# Mutations in an antibody Fv modelled against a Spirochaetales helix-turn-helix regulator

Target, a helix-turn-helix transcriptional regulator from Spirochaetales (possibly a single domain): MINLDKYILTPDEMLHRIADNEKARRKNMHLTQEELARRSGVSLGSLRRFEQTGDISLESLMKIAIVLNETDNLIKLFAESDPEYKSMEELLNAKRRKS

Starting antibody Fv: VH: QVQLQESGPGLVKPSQTLSLTCSFSGFSSSTSEYTFGWIRQPSGKGLEWLAHIYWSGSTKYNPSLKSRLTISKDTSKNQVSLKITSVTAADTAVYFCARSDYGASQFADWGQGTLVTVSS VL: DIQMTQSTSSLSASVGDRVTITCRASQDVLKFVSWYQQKPGKAVKLLIYYSSKLQSGVPSRFSGSGSGTDYTLTISSLQQEDFATYFCLQYWSKPRTFGQGTKLEIK

Predicted structure:
Amino acid sequence: MINLDKYILTPDEMLHRIADNEKARRKNMHLTQEELARRSGVSLGSLRRFEQTGDISLESLMKIAIVLNETDNLIKLFAESDPEYKSMEELLNAKRRKS
Amino acid sequence: QVQLQESGPGLVKPSQTLSLTCSFSGFSSSTSEYTFGWIRQPSGKGLEWLAHIYWSGSTKYNPSLKSRLTISKDTSKNQVSLKITSVTAADTAVYFCARSDYGASQFADWGQGTLVTVSS
Amino acid sequence: DIQMTQSTSSLSASVGDRVTITCRASQDVLKFVSWYQQKPGKAVKLLIYYSSKLQSGVPSRFSGSGSGTDYTLTISSLQQEDFATYFCLQYWSKPRTFGQGTKLEIK
Repeated sequence: MINLDKYILTPDEMLHRIADNEKARRKNMHLTQEELARRSGVSLGSLRRFEQTGDISLESLMKIAIVLNETDNLIKLFAESDPEYKSMEELLNAKRRKS
Repeated sequence: QVQLQESGPGLVKPSQTLSLTCSFSGFSSSTSEYTFGWIRQPSGKGLEWLAHIYWSGSTKYNPSLKSRLTISKDTSKNQVSLKITSVTAADTAVYFCARSDYGASQFADWGQGTLVTVSS
Repeated sequence: DIQMTQSTSSLSASVGDRVTITCRASQDVLKFVSWYQQKPGKAVKLLIYYSSKLQSGVPSRFSGSGSGTDYTLTISSLQQEDFATYFCLQYWSKPRTFGQGTKLEIK
């Protein structure tokens, strides 16, 4: 059984986990490192370093995330949302569809 | 259960390259979820972390030794290797390989160690 | 580099004693400290990780605590098999660094 305490990761381990997840997504989308680098505008050297070590700038990570369809989780970091505001926005959208 | 076994040359001359191999065996677990590291201990002294490799291929090195160290893996042989170039007497130590689960670095499983002596 | 200092290099105790081993970090390591047991001729054993989490298969007489820079390993009732050398490791920052060890000897 997986020990949930083993998910308490250091920053370096989190970076490597994110890099491993990115690599798996890229392969599932049948993209080579060269193709992802070209589409994202991140240099091939930076992409290779990221997949090897987890080191990457935040801007480069965002560019990769756009190509791999993973922006939603990134823009939610440190986000604070008022449940009332979300409810009001949903309510207003529902009224517009009915009208 | 994975068992770890270090293998090394025993004796190495100064300025040569030290090559170490860690073989692992066990049943059923995929090694893709593991991180393997090398730690050494000079006689009567403390432990020193050298390097680790994620099974995905990512590597990290002790910065004080980085230019001399290479960690690698061979998936077909279930092996992790370490090379140390330009050895000196300061590299005389017992060398351990160790494994962590799920990409963590709390070295949960260790080999028994292999002694390497650097002597002319 | 973060230095880990075990101020006691050797400690004598008797079976049944409560033993505390300390480790001090040169800066905050945010509880990313693990403790290891080393016996001659045997594989090193992980005891405690993340300051206070007990590794699977380790007897409950071992416990860990601490935060910030000060960390402790406690053996609540010393057994014959507990005479060994104990090391702390910080793994918050690279390079990962060990304390110099505390040898626990039979009195």

The site comprised an N-terminal loop running from N3 to T10, the following helical stretch from P11 to D20, and a second helix end around Q52 and T53. Antibody residues carry the prefix H: (heavy chain) or L: (light chain), and target residues have none. Numbering is sequential along each chain and follows no antibody scheme.

All structures and binding changes came from a model's prediction of each variant's interface, and none was measured. Each variant was built on the running best and compared with it. The first running best was the starting design, which the model could not place on the target with confidence.

1. L:F32->W enlarged an aromatic side chain in CDR-L1, where no contacts could yet be assigned. Under this mutation, predicted affinity went down. The pose remained uncertain, so no specific interaction explained the loss, and phenylalanine was retained.

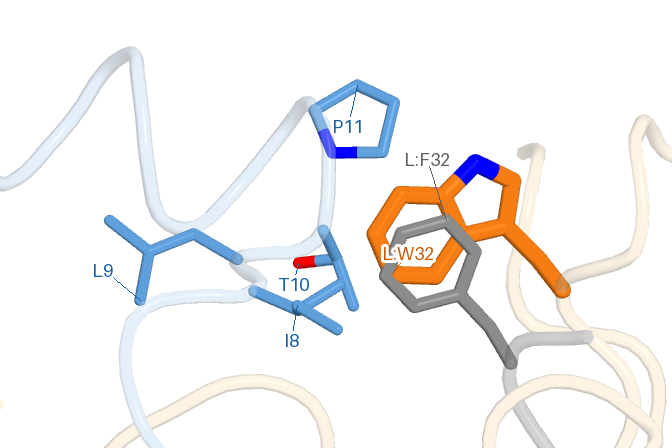
L:F32->W is shown with target I8, L9, T10 and P11, with the old side chain gray, the new one orange and target residues blue. These views use one predicted model apiece and draw its polar contacts as dashes; a bond that most other predictions lack is treated as absent in the text.

2. H:G103->V put a branched side chain on a CDR-H3 glycine whose contacts were likewise unknown. The mutation seemed to hurt predicted binding and was dropped. No reliable pose emerged. Valine allows fewer backbone conformations than glycine, which may have disadvantaged the loop.

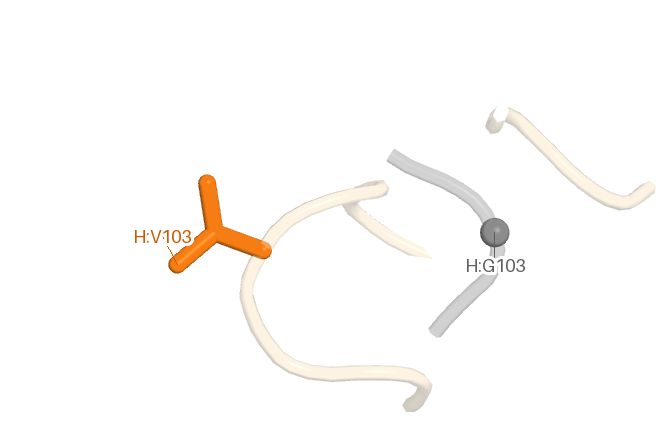
H:G103->V is shown with the old binder laid onto the new pose and no target residue near enough to be drawn.

3. H:A104->M lengthened the next CDR-H3 residue, also without assignable contacts, into a flexible hydrophobic chain. With this modification, modelled affinity fell. The binder's placement was still unresolved, leaving the cause unclear, and the starting design remained the running best.

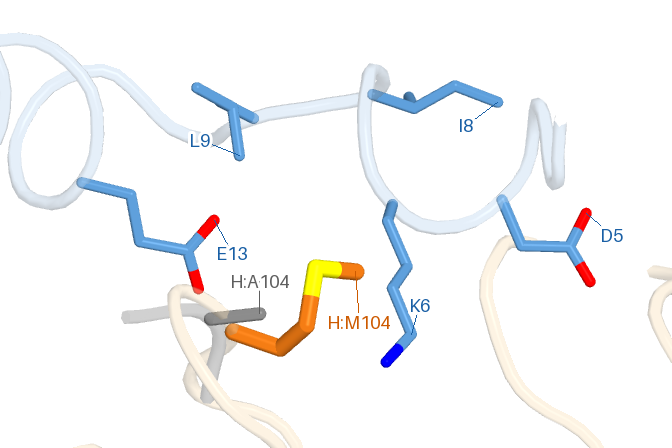
H:A104->M is shown with target D5, K6, I8, L9 and E13.

4. H:A104->R replaced the same alanine with a long, positively charged residue. Predicted affinity went up, and the variant became the running best. The complex now had a credible pose, in which H:R104 lay against Y7. Because methionine had not helped, length alone was an unlikely explanation. The flat, charged guanidinium group probably suited the aromatic ring and its polar surroundings.

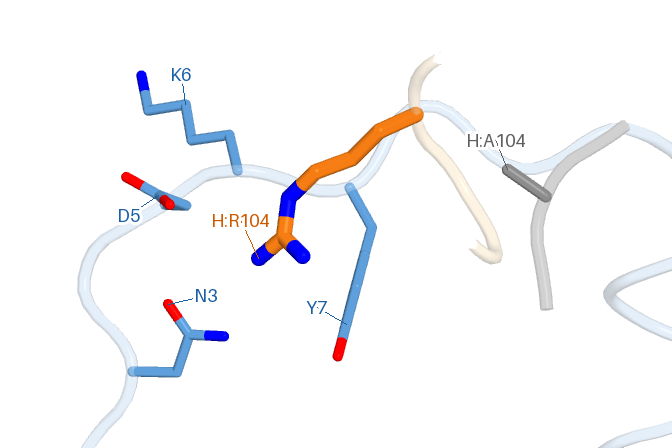
H:A104->R is shown with target N3, D5, K6 and Y7, with the old binder laid onto the new pose.

5. L:Y50->V shrank a CDR-L2 tyrosine that rested against I8. In the model, this seemed to hurt binding, and it was not kept. The pose became uncertain again. Valine is hydrophobic, but it probably lacked the reach and broad face needed to cover I8.

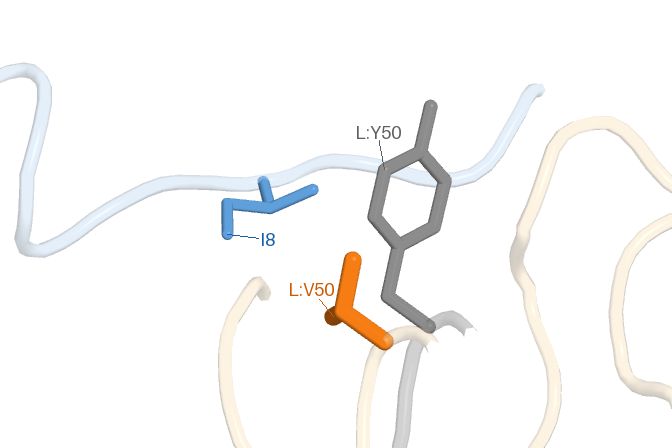
L:Y50->V is shown with target I8.

6. H:S56->G and L:Y50->Q were introduced together. The CDR-H2 serine had only grazed H16 and D20, while the tyrosine covered I8. With both modifications, predicted affinity fell sharply, and the pair was discarded. The model no longer settled on a pose. Losing the tyrosine ring may have contributed, as in variant 5, but the two effects could not be separated.

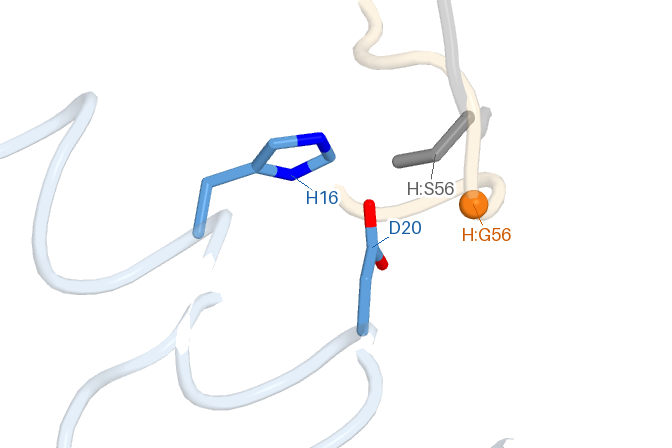
H:S56->G is shown with target H16 and D20.

7. H:Y54->F removed the hydroxyl from a CDR-H2 tyrosine that hydrogen-bonded to D12 and leaned on H16. Computed affinity held about steady, and the running best was unchanged. The phenylalanine packed against E13 and H16, and H:S58 gained contact with H16. The D12 bond disappeared, as did one from the H:G57 backbone to Q52. The hydroxyl therefore seemed dispensable, perhaps because added packing offset the lost bonds.

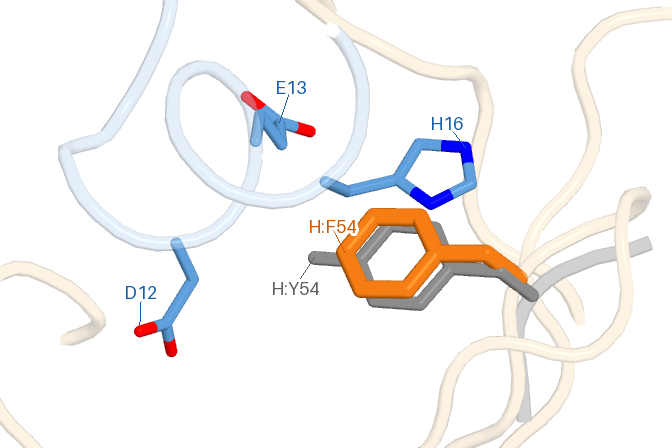
H:Y54->F is shown with target D12, E13 and H16.

8. L:Y91->T put a small polar residue in place of a CDR-L3 tyrosine that lay against T10. This seemed to hurt predicted binding severely, and tyrosine stayed. The variant had no dependable pose. The large ring probably filled space beside T10 that threonine could not, and it may also have supported neighbouring antibody loops.

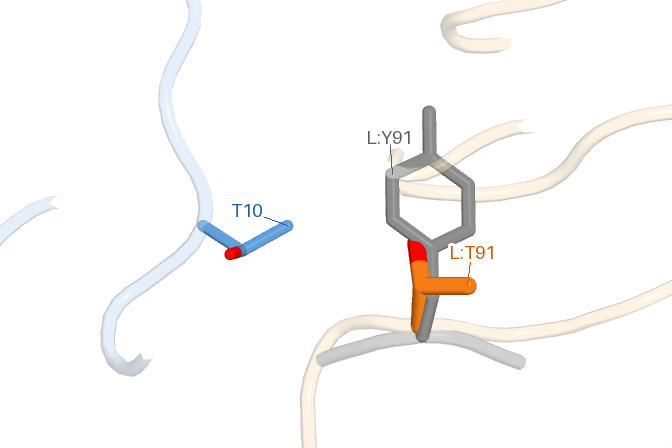
L:Y91->T is shown with target T10.

9. H:K60->R exchanged one positive residue for another in CDR-H2. The lysine had packed against D12 and T53, formed salt bridges with D12 and D55, and hydrogen-bonded to the T53 backbone. Through this modification, modelled affinity rose, and arginine was carried forward. It lost the D55 bridge but kept the other contacts and added a bond to the Q52 backbone, while H:S56 gained a bond to H16. With more hydrogen-bond donors than lysine, arginine was probably better able to engage an acid and backbone carbonyls at once.

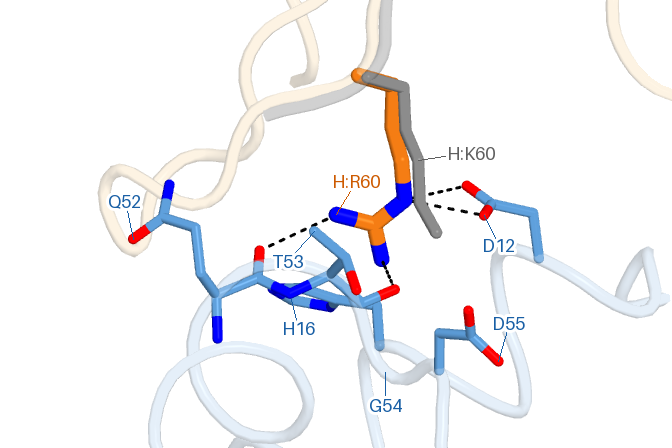
H:K60->R is shown with target D12, H16, Q52, T53, G54 and D55.

10. H:R60->H shortened the residue that now linked D12 with the backbone of Q52 and T53. Under this mutation, predicted affinity dropped steeply, so arginine was retained. Histidine only brushed D12 and T53, with no salt bridge or hydrogen bonds. Being shorter and mostly uncharged at neutral pH, it apparently lacked the reach and charge that lysine and arginine shared.

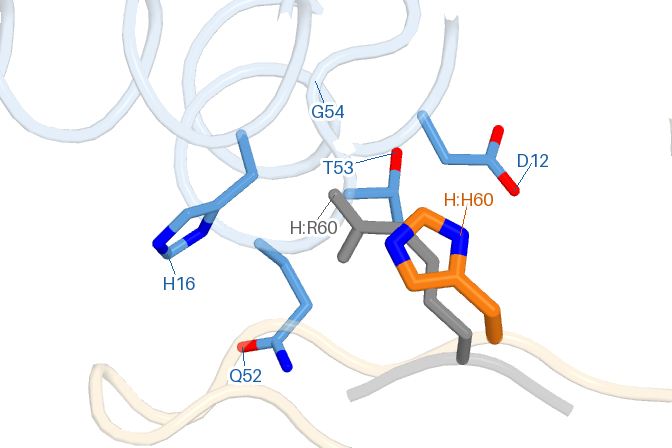
H:R60->H is shown with target D12, H16, Q52, T53 and G54.

11. H:S58->Q extended a CDR-H2 serine that hydrogen-bonded to the Q52 backbone. The mutation seemed to help computed binding and entered the running best. Glutamine bonded to the H16 backbone instead and packed against both H16 and Q52, while H:H52 gained a hydrogen bond to D12. The longer polar side chain probably helped by spanning the two helical segments of the site.

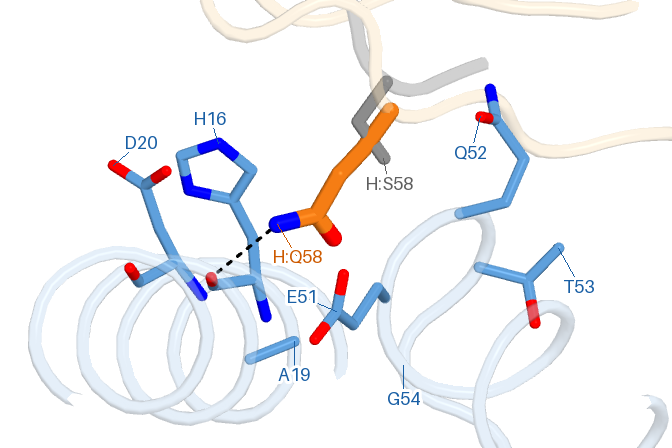
H:S58->Q is shown with target H16, A19, D20, Q52 and T53.

12. L:W92->T removed a large CDR-L3 ring that sat against P11. With this modification, expected affinity held roughly steady, and the variant was not adopted. Threonine made only marginal contact with P11, suggesting that the tryptophan's packing there had brought little net benefit.

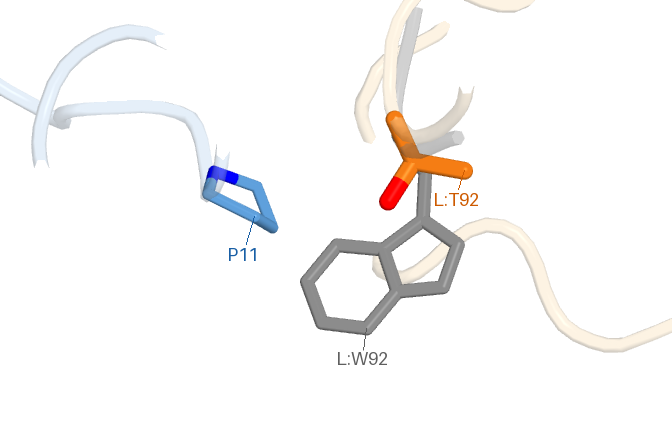
L:W92->T is shown with target P11.

13. H:Q58->T put a short, branched polar residue in place of the glutamine that spanned H16 and Q52 and bonded to the H16 backbone. Predicted affinity went down, and glutamine was kept. Threonine hydrogen-bonded to H16 and packed against H16, Q52 and T53. However, the bond to the H16 backbone was gone, and H:W55 lost its contact with H16. Like serine, threonine was probably too short to reach that backbone while preserving the surrounding fit.

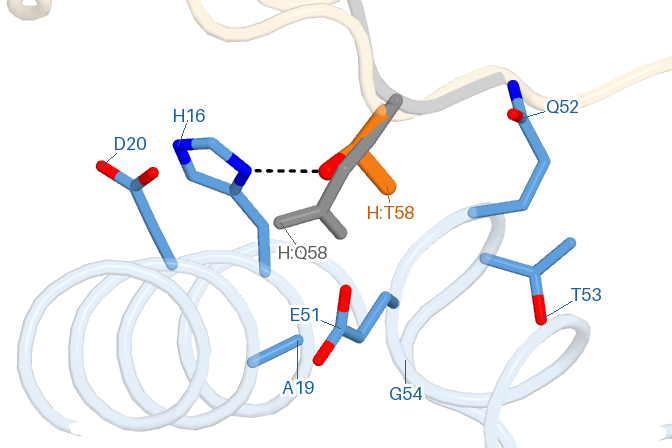
H:Q58->T is shown with target H16, A19, D20, Q52 and T53.

14. H:Q106->N took one methylene from a CDR-H3 glutamine that hydrogen-bonded to E13. This seemed to matter little for modelled binding, and the running best stood. Asparagine made no persistent target contact, and H:Y102 no longer packed against R17. Neither lost interaction appeared essential.

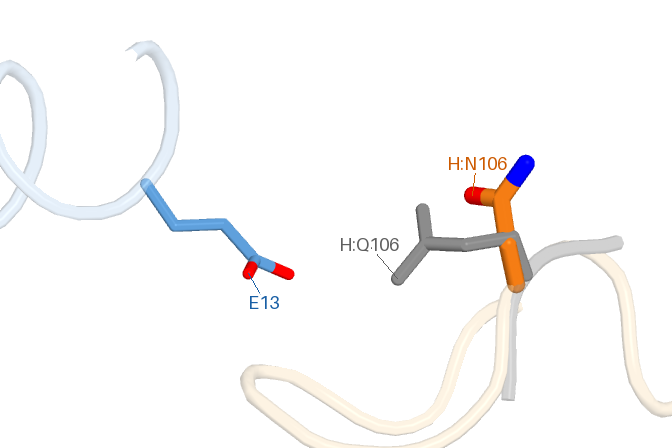
H:Q106->N is shown with target E13.

15. H:T35->I and L:W92->Y were made together. The CDR-H1 threonine had no lasting target contact, and the tryptophan lay against P11. With the pair in place, predicted affinity rose, and both mutations were carried forward. Tyrosine preserved the P11 packing, while isoleucine just reached E13. These small differences did not explain the gain, and neither mutation was tested alone, so neither could be credited.

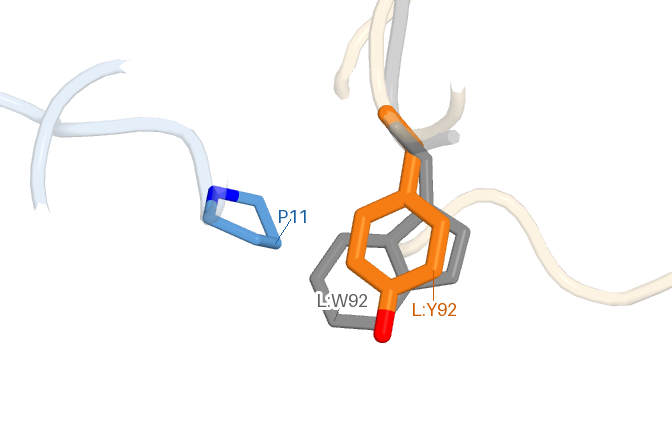
L:W92->Y is shown with target P11.

16. H:Q106->Y placed an aromatic ring where glutamine bonded to E13. Under this mutation, computed affinity went down, and it was not retained. Tyrosine found no stable target contact, and Y7 lost its hydrogen bond with H:E33 and its packing with H:Y102 and H:R104. New contacts formed from H:Y102 to R17, H:R104 to K6 and L:K53 to D5. Since asparagine had given up the E13 bond at little predicted cost, the likelier cause was that the bulky ring disturbed the arrangement around Y7.

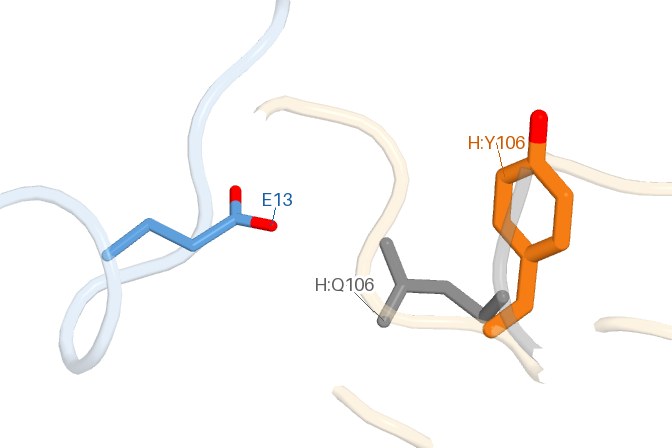
H:Q106->Y is shown with target E13.

17. H:Y102->R and L:Y50->K replaced two tyrosines with positive residues. The first, in CDR-H3, had packed against Y7, L9, E13 and R17 and bonded to the E13 backbone, while the second covered I8. The pair seemed to hurt predicted binding greatly and was discarded. Arginine touched E13 and H16 and bonded to H16, but it lost Y7 and L9 and brought its charge close to R17. Lysine still reached I8. Elsewhere, contacts from H:E33 to Y7, H:W55 to H16 and L:K53 to I8 disappeared. Charge repulsion and lost aromatic packing were plausible causes, although the two mutations' shares were unknown.

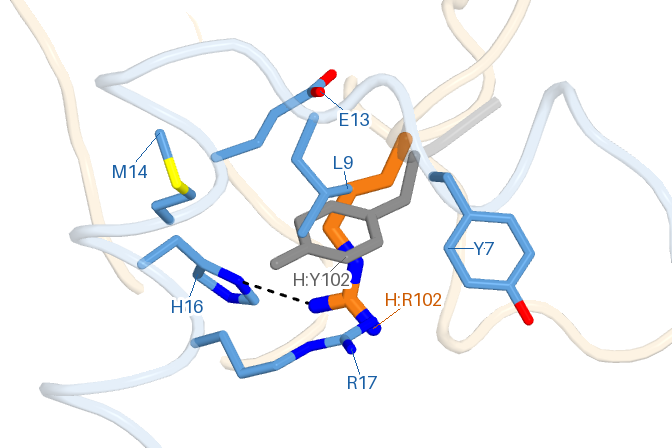
H:Y102->R is shown with target Y7, L9, E13, M14, H16 and R17.

18. H:S56->I put a bulky hydrophobic residue in place of the serine that now lay against H16 and hydrogen-bonded to it. Through this modification, modelled affinity fell sharply, and serine was retained. Isoleucine still touched H16 but could not form the bond, and H:W55 lost its H16 contact. This position, close to the acidic D20, probably suited a small polar side chain.

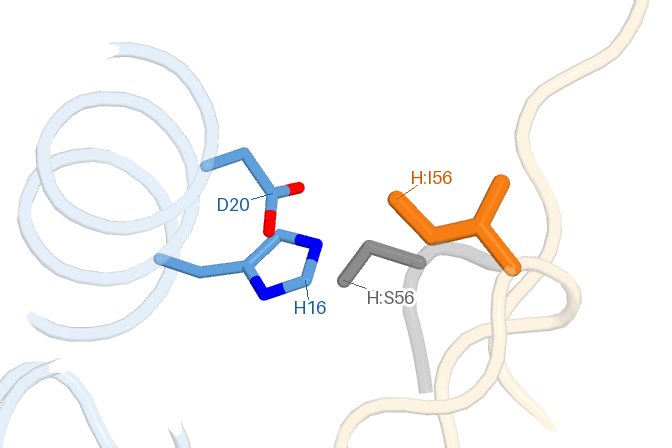
H:S56->I is shown with target H16 and D20.

The best design overall was variant 15, which carried H:T35->I, H:S58->Q, H:K60->R, H:A104->R and L:W92->Y. It had a confidently modelled interface and was predicted to bind far better than the starting design.

Final sequence: VH: QVQLQESGPGLVKPSQTLSLTCSFSGFSSSTSEYIFGWIRQPSGKGLEWLAHIYWSGQTRYNPSLKSRLTISKDTSKNQVSLKITSVTAADTAVYFCARSDYGRSQFADWGQGTLVTVSS VL: DIQMTQSTSSLSASVGDRVTITCRASQDVLKFVSWYQQKPGKAVKLLIYYSSKLQSGVPSRFSGSGSGTDYTLTISSLQQEDFATYFCLQYYSKPRTFGQGTKLEIK

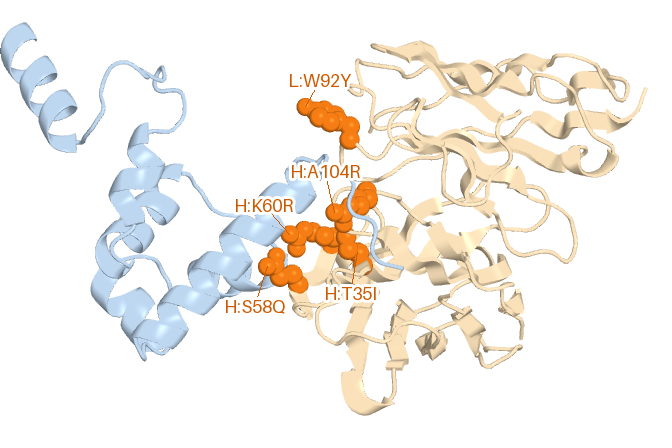
The final complex is shown with the target pale blue, the binder pale orange and the side chains that differ from the start as orange spheres.

Along the target's N-terminal loop, the predictions favored broad side chains: H:R104 against Y7, L:Y50 against I8, L:F32 across I8 to T10, and L:Y91 against T10. H:Y102 linked this loop to E13 and R17, while H:E33 bonded to Y7 and formed a salt bridge with R17. H:G103 made a backbone-to-backbone bond with I8, a close approach that probably suited glycine.

On the helical side, the predictions favored polar residues of the right length. D12 was met by salt bridges from H:R60 and L:K94 and hydrogen bonds from H:H52 and H:Y54. Arginine was preferred at H:60, where it also reached the T53 backbone. Around H16, the model favored a small hydroxyl-bearing residue at H:56 and a longer glutamine at H:58, with H:W55 packed alongside. H:G57 and H:T59 added bonds to Q52.

The hydroxyl of H:Y54, the ring at L:92 and the E13 bond from H:106 could each be removed with little predicted effect. The predictions argued against small replacements for L:Y50 or L:Y91, short residues at H:58 or H:60, methionine at H:104, and added bulk at L:32, H:56, H:103 or H:106. On the weaker evidence of a paired mutation, they also disfavored a positive charge at H:102, beside R17.